# A nanobody against a tail fiber protein

The target was a tail fiber protein, or possibly one domain of it. The site examined here combined β-strands with neighbouring loops and offered hydrophobic, polar and charged side chains.

Target sequence: MAEYGISTWDANGKYNNYGIKPSVVVGMFSLSTGQVSGSYTFNVPSGYKLSYAISLDEGSSAGDRRKITISGNKITISNAGSSIGADIWPTTKCDVVVFLETA

The binder was a nanobody (VHH), which began as: DVQLVESGGGLVQPGGSLRLSCAASGFTFSDYYMGWFRQAPGKEREFIGAISRSGRIAFYAVSEWGRFTISRDNSKNTLYLQMNSLRPEDTAVYYCAATTSPGLLSEEYYDYWGQGTLVTVSS

Every structure and binding effect described here was computed, and none was measured. A script chose the mutations, and each design was made from, and compared with, the incumbent, meaning the best design so far. Residues are numbered sequentially along each chain, without an antibody scheme.

## CDR2 and the middle of CDR3

The first mutation, A58Y in CDR2, was predicted to make the nanobody bind worse. Tyrosine added a bulky ring, but neither this design nor the starting one could be placed reliably on the target, so no contact explained the loss.

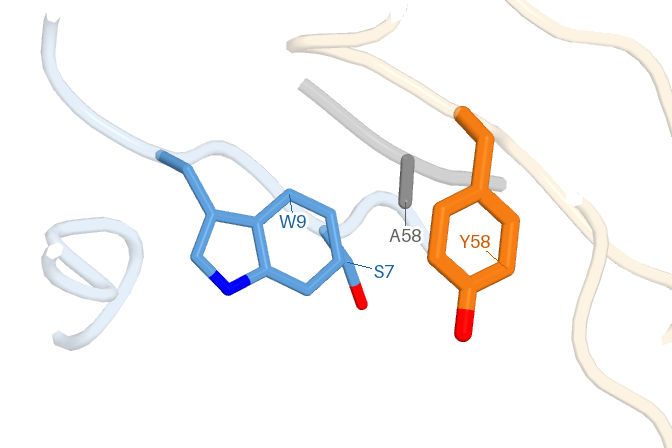
A58Y, with the old side chain in gray, the new one in orange, and target Ser7 and Trp9 in blue. In every panel, a dashed line is a polar contact in that particular model; only those that persist from model to model count as bonds in the text.

Bearing A58S instead, the binder was also expected to bind less strongly. Serine is small, so bulk alone seemed unlikely to explain both results, and the binding geometry remained uncertain.

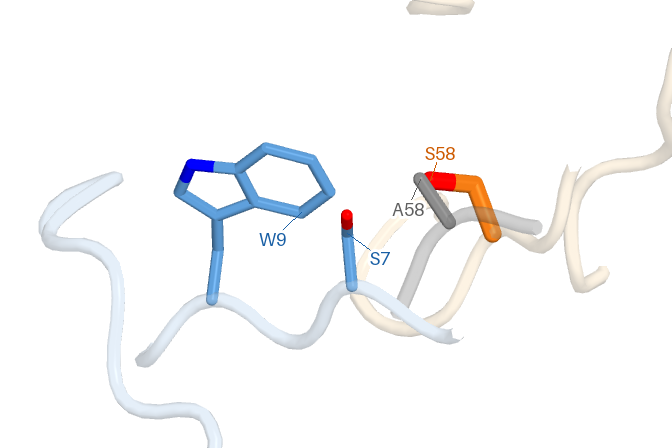
A58S beside target Ser7 and Trp9.

Together, G55W, A58F and P102I appeared detrimental to predicted binding. They put larger hydrophobic side chains into CDR2 and CDR3, but without a dependable model of the complex the cause stayed unknown.

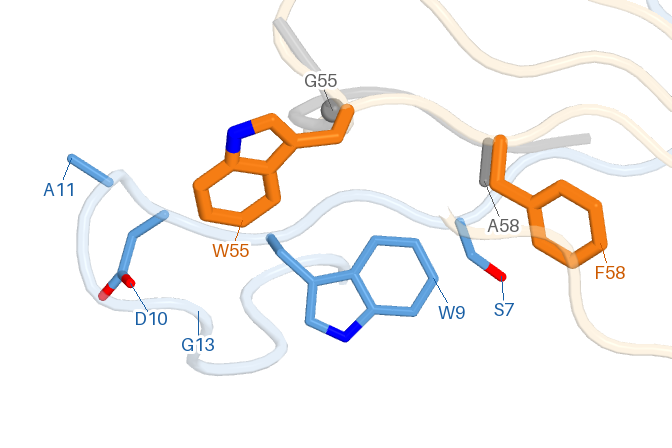
A58F and G55W with target Ser7, Trp9, Asp10 and Ala11.

The computed guess for R53E was that it left binding about unchanged. Reversing this CDR2 charge produced no settled placement either, and the starting design remained the incumbent.

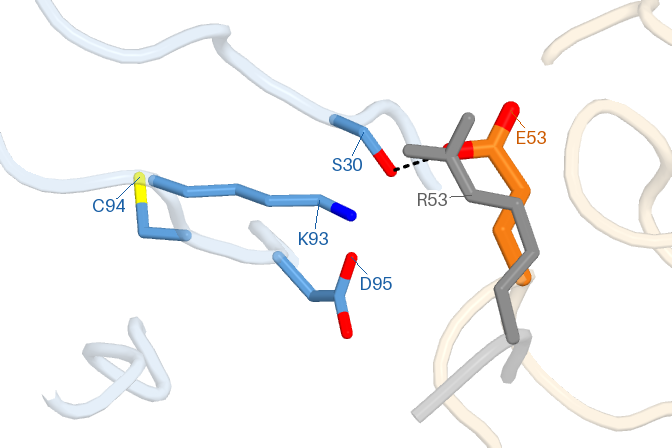
R53E with target Ser30, Lys93, Cys94 and Asp95.

The combination of R53S, G55E and G103R made the nanobody bind far better in the prediction, and it became the incumbent. The binder now sat in a defined position. In CDR3, Arg103 hydrogen-bonded to target Thr41, including its backbone, and lay against target Phe42. In CDR2, Ser53 only grazed target Ser30, as Glu55 did target Trp9. Arg103 had the most substantial contacts, but the mutations arrived together, so none could take the credit alone.

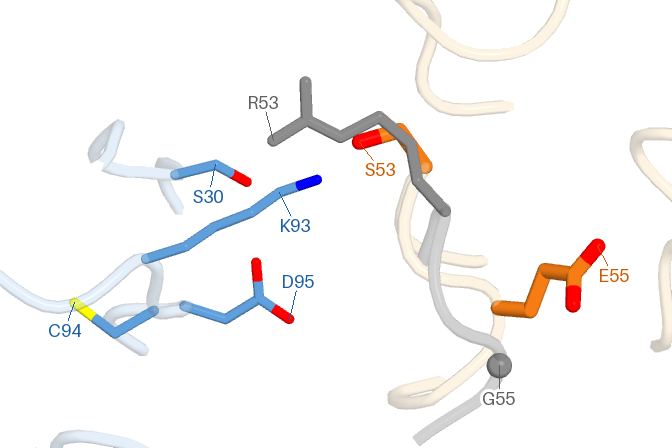
R53S and G55E with target Ser30, Lys93, Cys94 and Asp95.

## CDR2 beside target Asp95

With S54H added, the binder was predicted to bind more strongly, and this mutation was carried forward. Ser54 had offered only a hydrogen bond to target Asp95. His54 bonded to Asp95 through its backbone, hydrogen-bonded to the backbone of target Leu31, and rested against target Ser30, Lys93, Cys94 and Asp95. Its ring probably suited this spot by combining a flat packing surface with polar nitrogens.

Nearby, binder Ser52 gained packing and a hydrogen bond with Asp95. Binder Tyr33 traded contacts with target Met28 and Ser30 for one with Phe29, while binder Ile57 lost its packing against target Thr8.

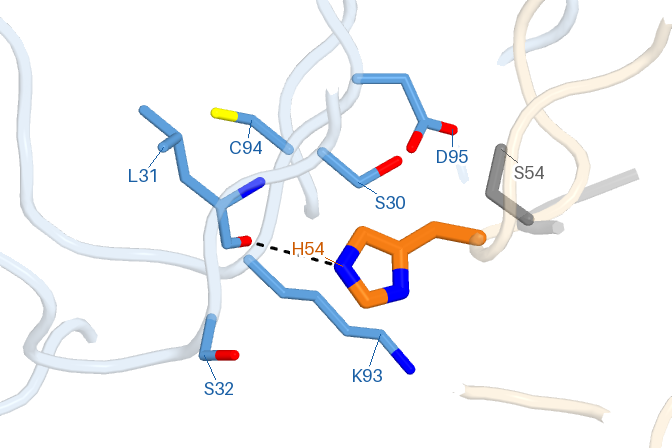
S54H among target Ser30, Leu31, Lys93, Cys94 and Asp95.

## CDR2 along the target's strands

The set I51M, R56K and F59W appeared highly detrimental to predicted binding. In the incumbent, Ile51 only brushed target Met28, but Phe59 nestled against target Tyr4, Ile6, Val25 and Met28. Binder Arg56 paired backbones with target Trp9, hydrogen-bonded to target Asp10 and Asp95, and formed a salt bridge with target Asp57. Lysine kept the charge without arginine's broad hydrogen-bonding group, and tryptophan enlarged the ring. Either could have mattered, but the mutant had no reliable placement to inspect.

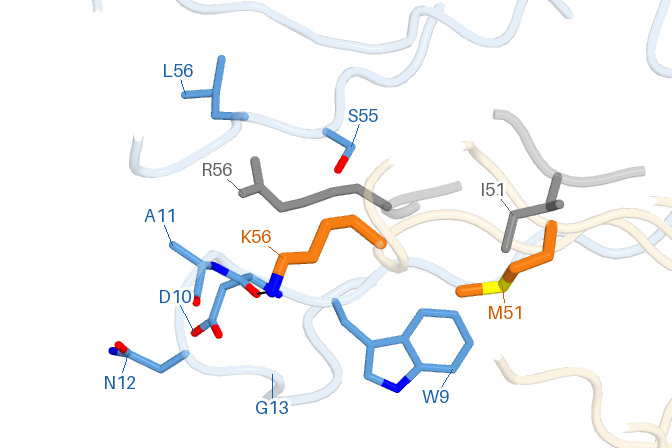
R56K and I51M with target Trp9, Asp10, Ala11 and Ser55.

For I57F, the expectation was much weaker binding. Binder Ile57 had fitted among target Met28, Ser55, Asp95, Val96 and Val97, whereas the phenylalanine design could not be positioned with confidence. Both side chains are hydrophobic, so size or shape was the likelier problem.

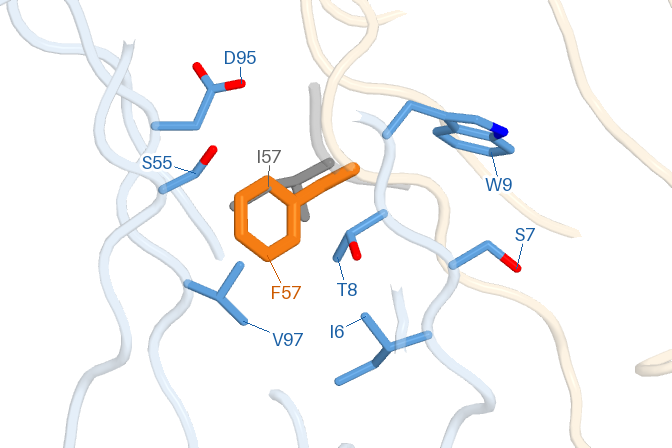
I57F with target Thr8, Ser55, Asp95 and Val97.

As modelled, A50K, R56G and L104I made the nanobody bind far worse. Binder Ala50 had been in slight contact with target Met28, and Leu104 had covered target Gly27 and Met28. Placing a charge near that hydrophobic surface, removing the Arg56 salt bridge and changing the branching at 104 were all plausible costs. The design lost its defined placement, and the causes could not be separated.

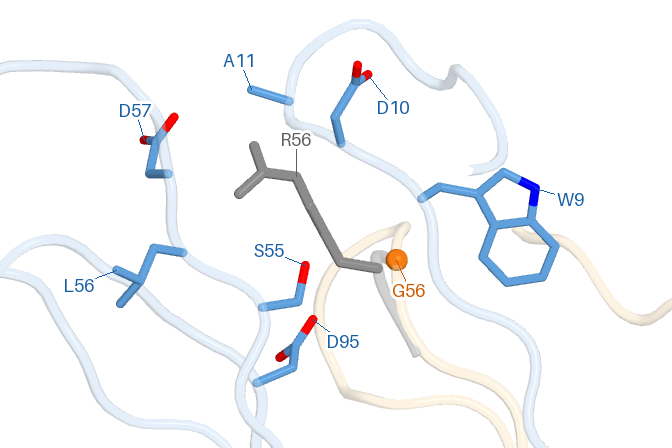
R56G, laid onto the earlier design's pose, with target Trp9, Asp10, Asp57 and Asp95.

Bearing I57Y, the binder was predicted to bind much less strongly. Tyrosine, like phenylalanine, left no trustworthy complex. Its hydroxyl brought no rescue, which supported the inference that the space beside target Val96 and Val97 suited a compact aliphatic side chain better than a ring.

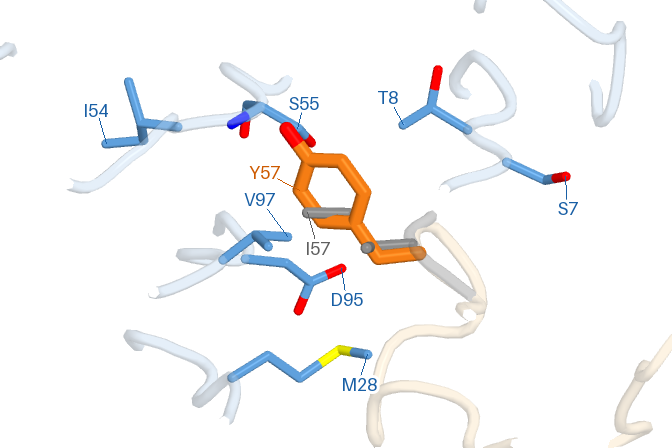
I57Y with target Met28, Ser55, Asp95 and Val97.

F59Q appeared severely harmful to computed binding. Binder Phe59 had covered the largely hydrophobic patch of target Tyr4, Ile6, Val25 and Met28. A flexible, polar glutamine was probably a poor substitute there, though the mutant's position was too uncertain to confirm it. The S54H design remained the incumbent.

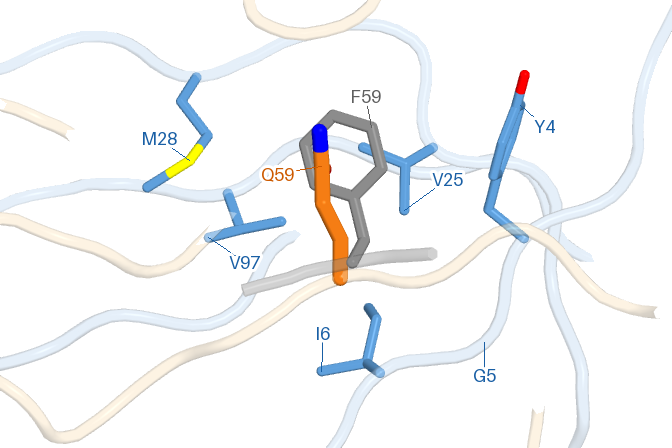
F59Q with target Tyr4, Ile6, Val25 and Met28.

## Around target Ser30 and Thr41

The prediction for S53R was that it strengthened binding, and this design became the incumbent. Ser53 had hydrogen-bonded to target Ser30 through both backbone and side chain. Arg53 kept the bond from its own backbone, reached the backbone of Ser30 with its side chain, and packed against that residue, perhaps thanks to its greater length. Binder His54 gave up packing with Ser30, and Arg56 shifted its packing from target Asp10 to Asp95.

This mutation restored the starting residue, suggesting that R53S had been a passenger in the earlier combination.

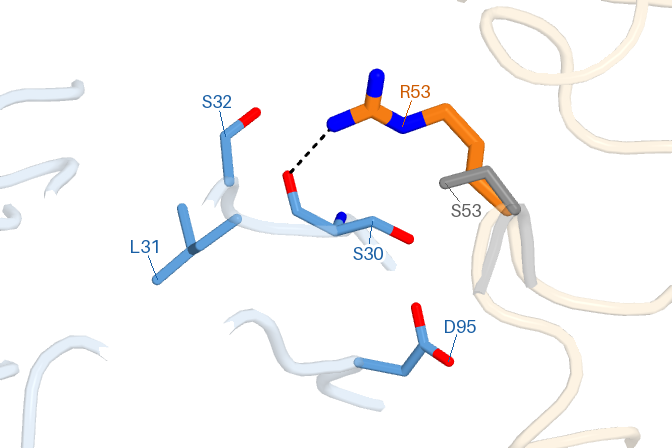
S53R with target Ser30, Leu31, Ser32 and Asp95.

R103L made little difference to predicted binding, and the incumbent kept arginine. Leucine lost the hydrogen bond to the backbone of target Thr41 but still leaned on target Phe42. That bond and the positive charge therefore seemed dispensable, at least while the packing remained.

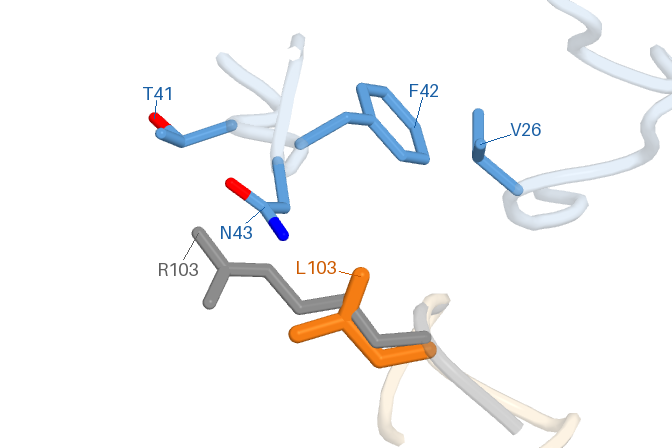
R103L with target Val26, Thr41, Phe42 and Asn43.

## Around target Leu31 and Asp95

Carrying H54S, the binder was expected to bind far less strongly. Serine retained a hydrogen bond to target Asp95 but lost the bond to Leu31 and the packing along Lys93, Cys94 and Asp95. Binder Ser52 also let go of Asp95, and Tyr33 moved from target Phe29 back to Met28. New packing of binder Phe59 with target Val97, and of binder Pro102 with target Phe29, evidently did not compensate.

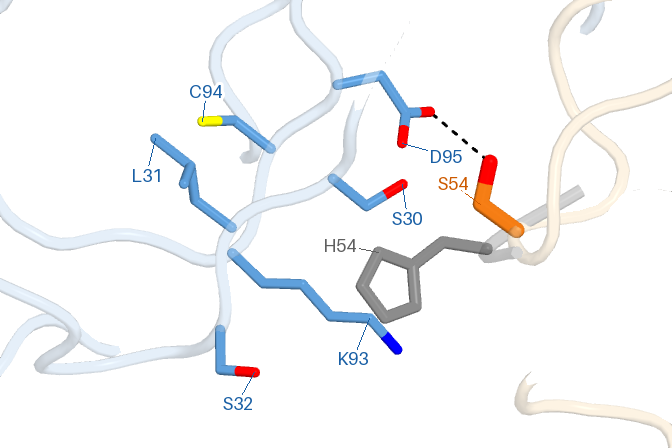
H54S with target Ser30, Leu31, Lys93, Cys94 and Asp95.

S52T appeared strongly detrimental to modelled binding. Ser52 had sat against target Met28 and Asp95 and hydrogen-bonded to the latter, whereas Thr52 bonded to target Ser55 instead. Binder Arg56 regained packing with target Asp10, but in CDR3, Pro102 and Arg103 lost theirs with target Phe42, as did Leu104 with target Gly27. An extra methyl group in a tight space may have shifted the whole binder.

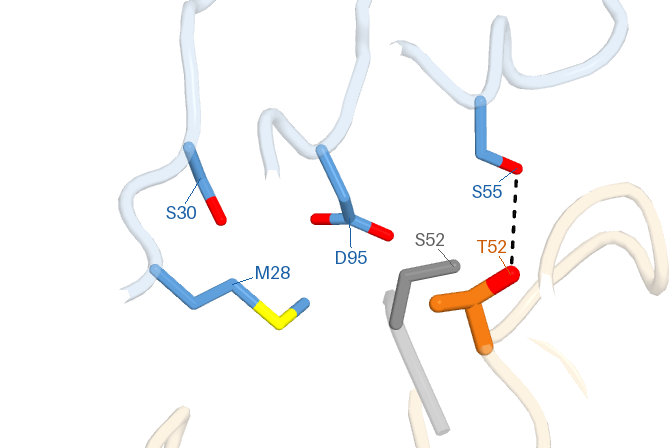
S52T with target Met28, Ser30, Ser55 and Asp95.

The computed guess for H54S, R103N and S106G together was that they greatly weakened binding. Asn103 preserved arginine's contacts with target Thr41 and Phe42, and position 106 had no lasting contact before or after. Ser54 again held only a bond to target Asp95. Binder Ser52 lost packing with Asp95, and the backbones of Arg53 and Arg56 lost their bonds to target Ser30 and Asp95, respectively. H54S had been very costly alone, so it could have accounted for this result.

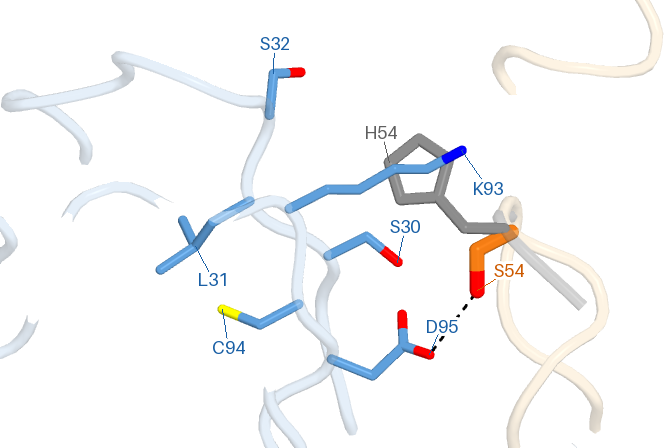
H54S from the combined design, with target Ser30, Leu31, Lys93 and Asp95.

H54G was predicted to make the nanobody bind far worse. Glycine kept only the backbone hydrogen bond to target Asp95. Binder Arg53 lost the bond from its backbone to target Ser30, while Arg56 packed against target Asp10 and Asp57 instead of Asp95. Arg56 also escaped the nearby positive charge of target Lys93, but any relief was insufficient. With both serine and glycine faring poorly, the histidine side chain itself seemed important.

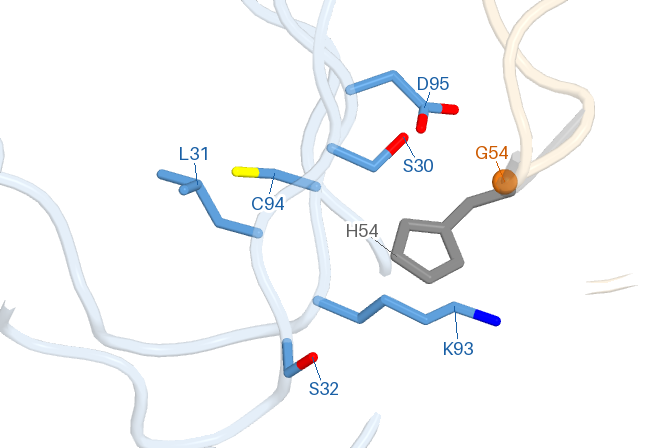
H54G with target Ser30, Leu31, Lys93, Cys94 and Asp95.

## The interface as a whole

The best design was the incumbent established by S53R. It differed from the start by S54H, G55E and G103R, and was predicted to bind far better, with a confidently modelled interface.

Its sequence was: DVQLVESGGGLVQPGGSLRLSCAASGFTFSDYYMGWFRQAPGKEREFIGAISRHERIAFYAVSEWGRFTISRDNSKNTLYLQMNSLRPEDTAVYYCAATTSPRLLSEEYYDYWGQGTLVTVSS

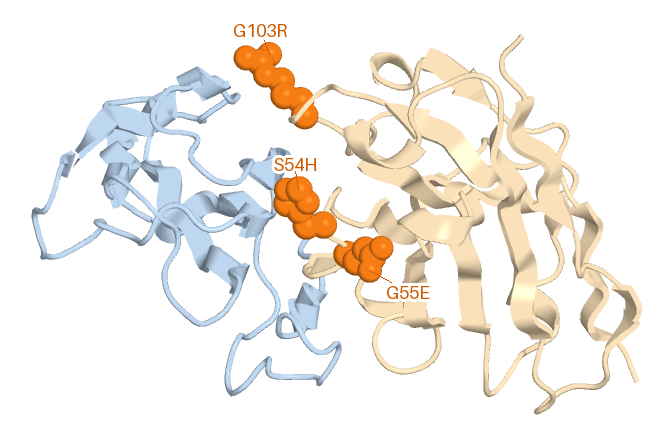
The whole complex, with the target in pale blue, the binder in pale orange, and side chains that differ from the start as orange spheres.

CDR2 formed the core of the modelled interface. The backbones of binder Arg56, Ala58 and framework Tyr60 paired with target Trp9, Ser7 and Gly5, much like neighbouring β-strands. Framework Phe47, Val62 and Trp65 added packing near the target's N-terminus. In CDR3, Pro102 paired backbones with target Met28, while Leu104 and Leu105 covered the target stretch from Val25 to Met28.

In the binder, the predictions favored a small serine at 52 and histidine at 54 beside target Asp95, arginine over serine at 53, compact isoleucine at 57, and phenylalanine at 59 over the hydrophobic patch. Position 103 accepted either arginine or leucine against target Phe42. Support was thinner for Arg56 and Glu55, whose positions changed only in combinations, and for Ala58, which was tested before the binder had a defined placement. The predictions argued most clearly against aromatic rings at 57, polar glutamine at 59, a smaller residue at 54, and even one extra methyl group at 52.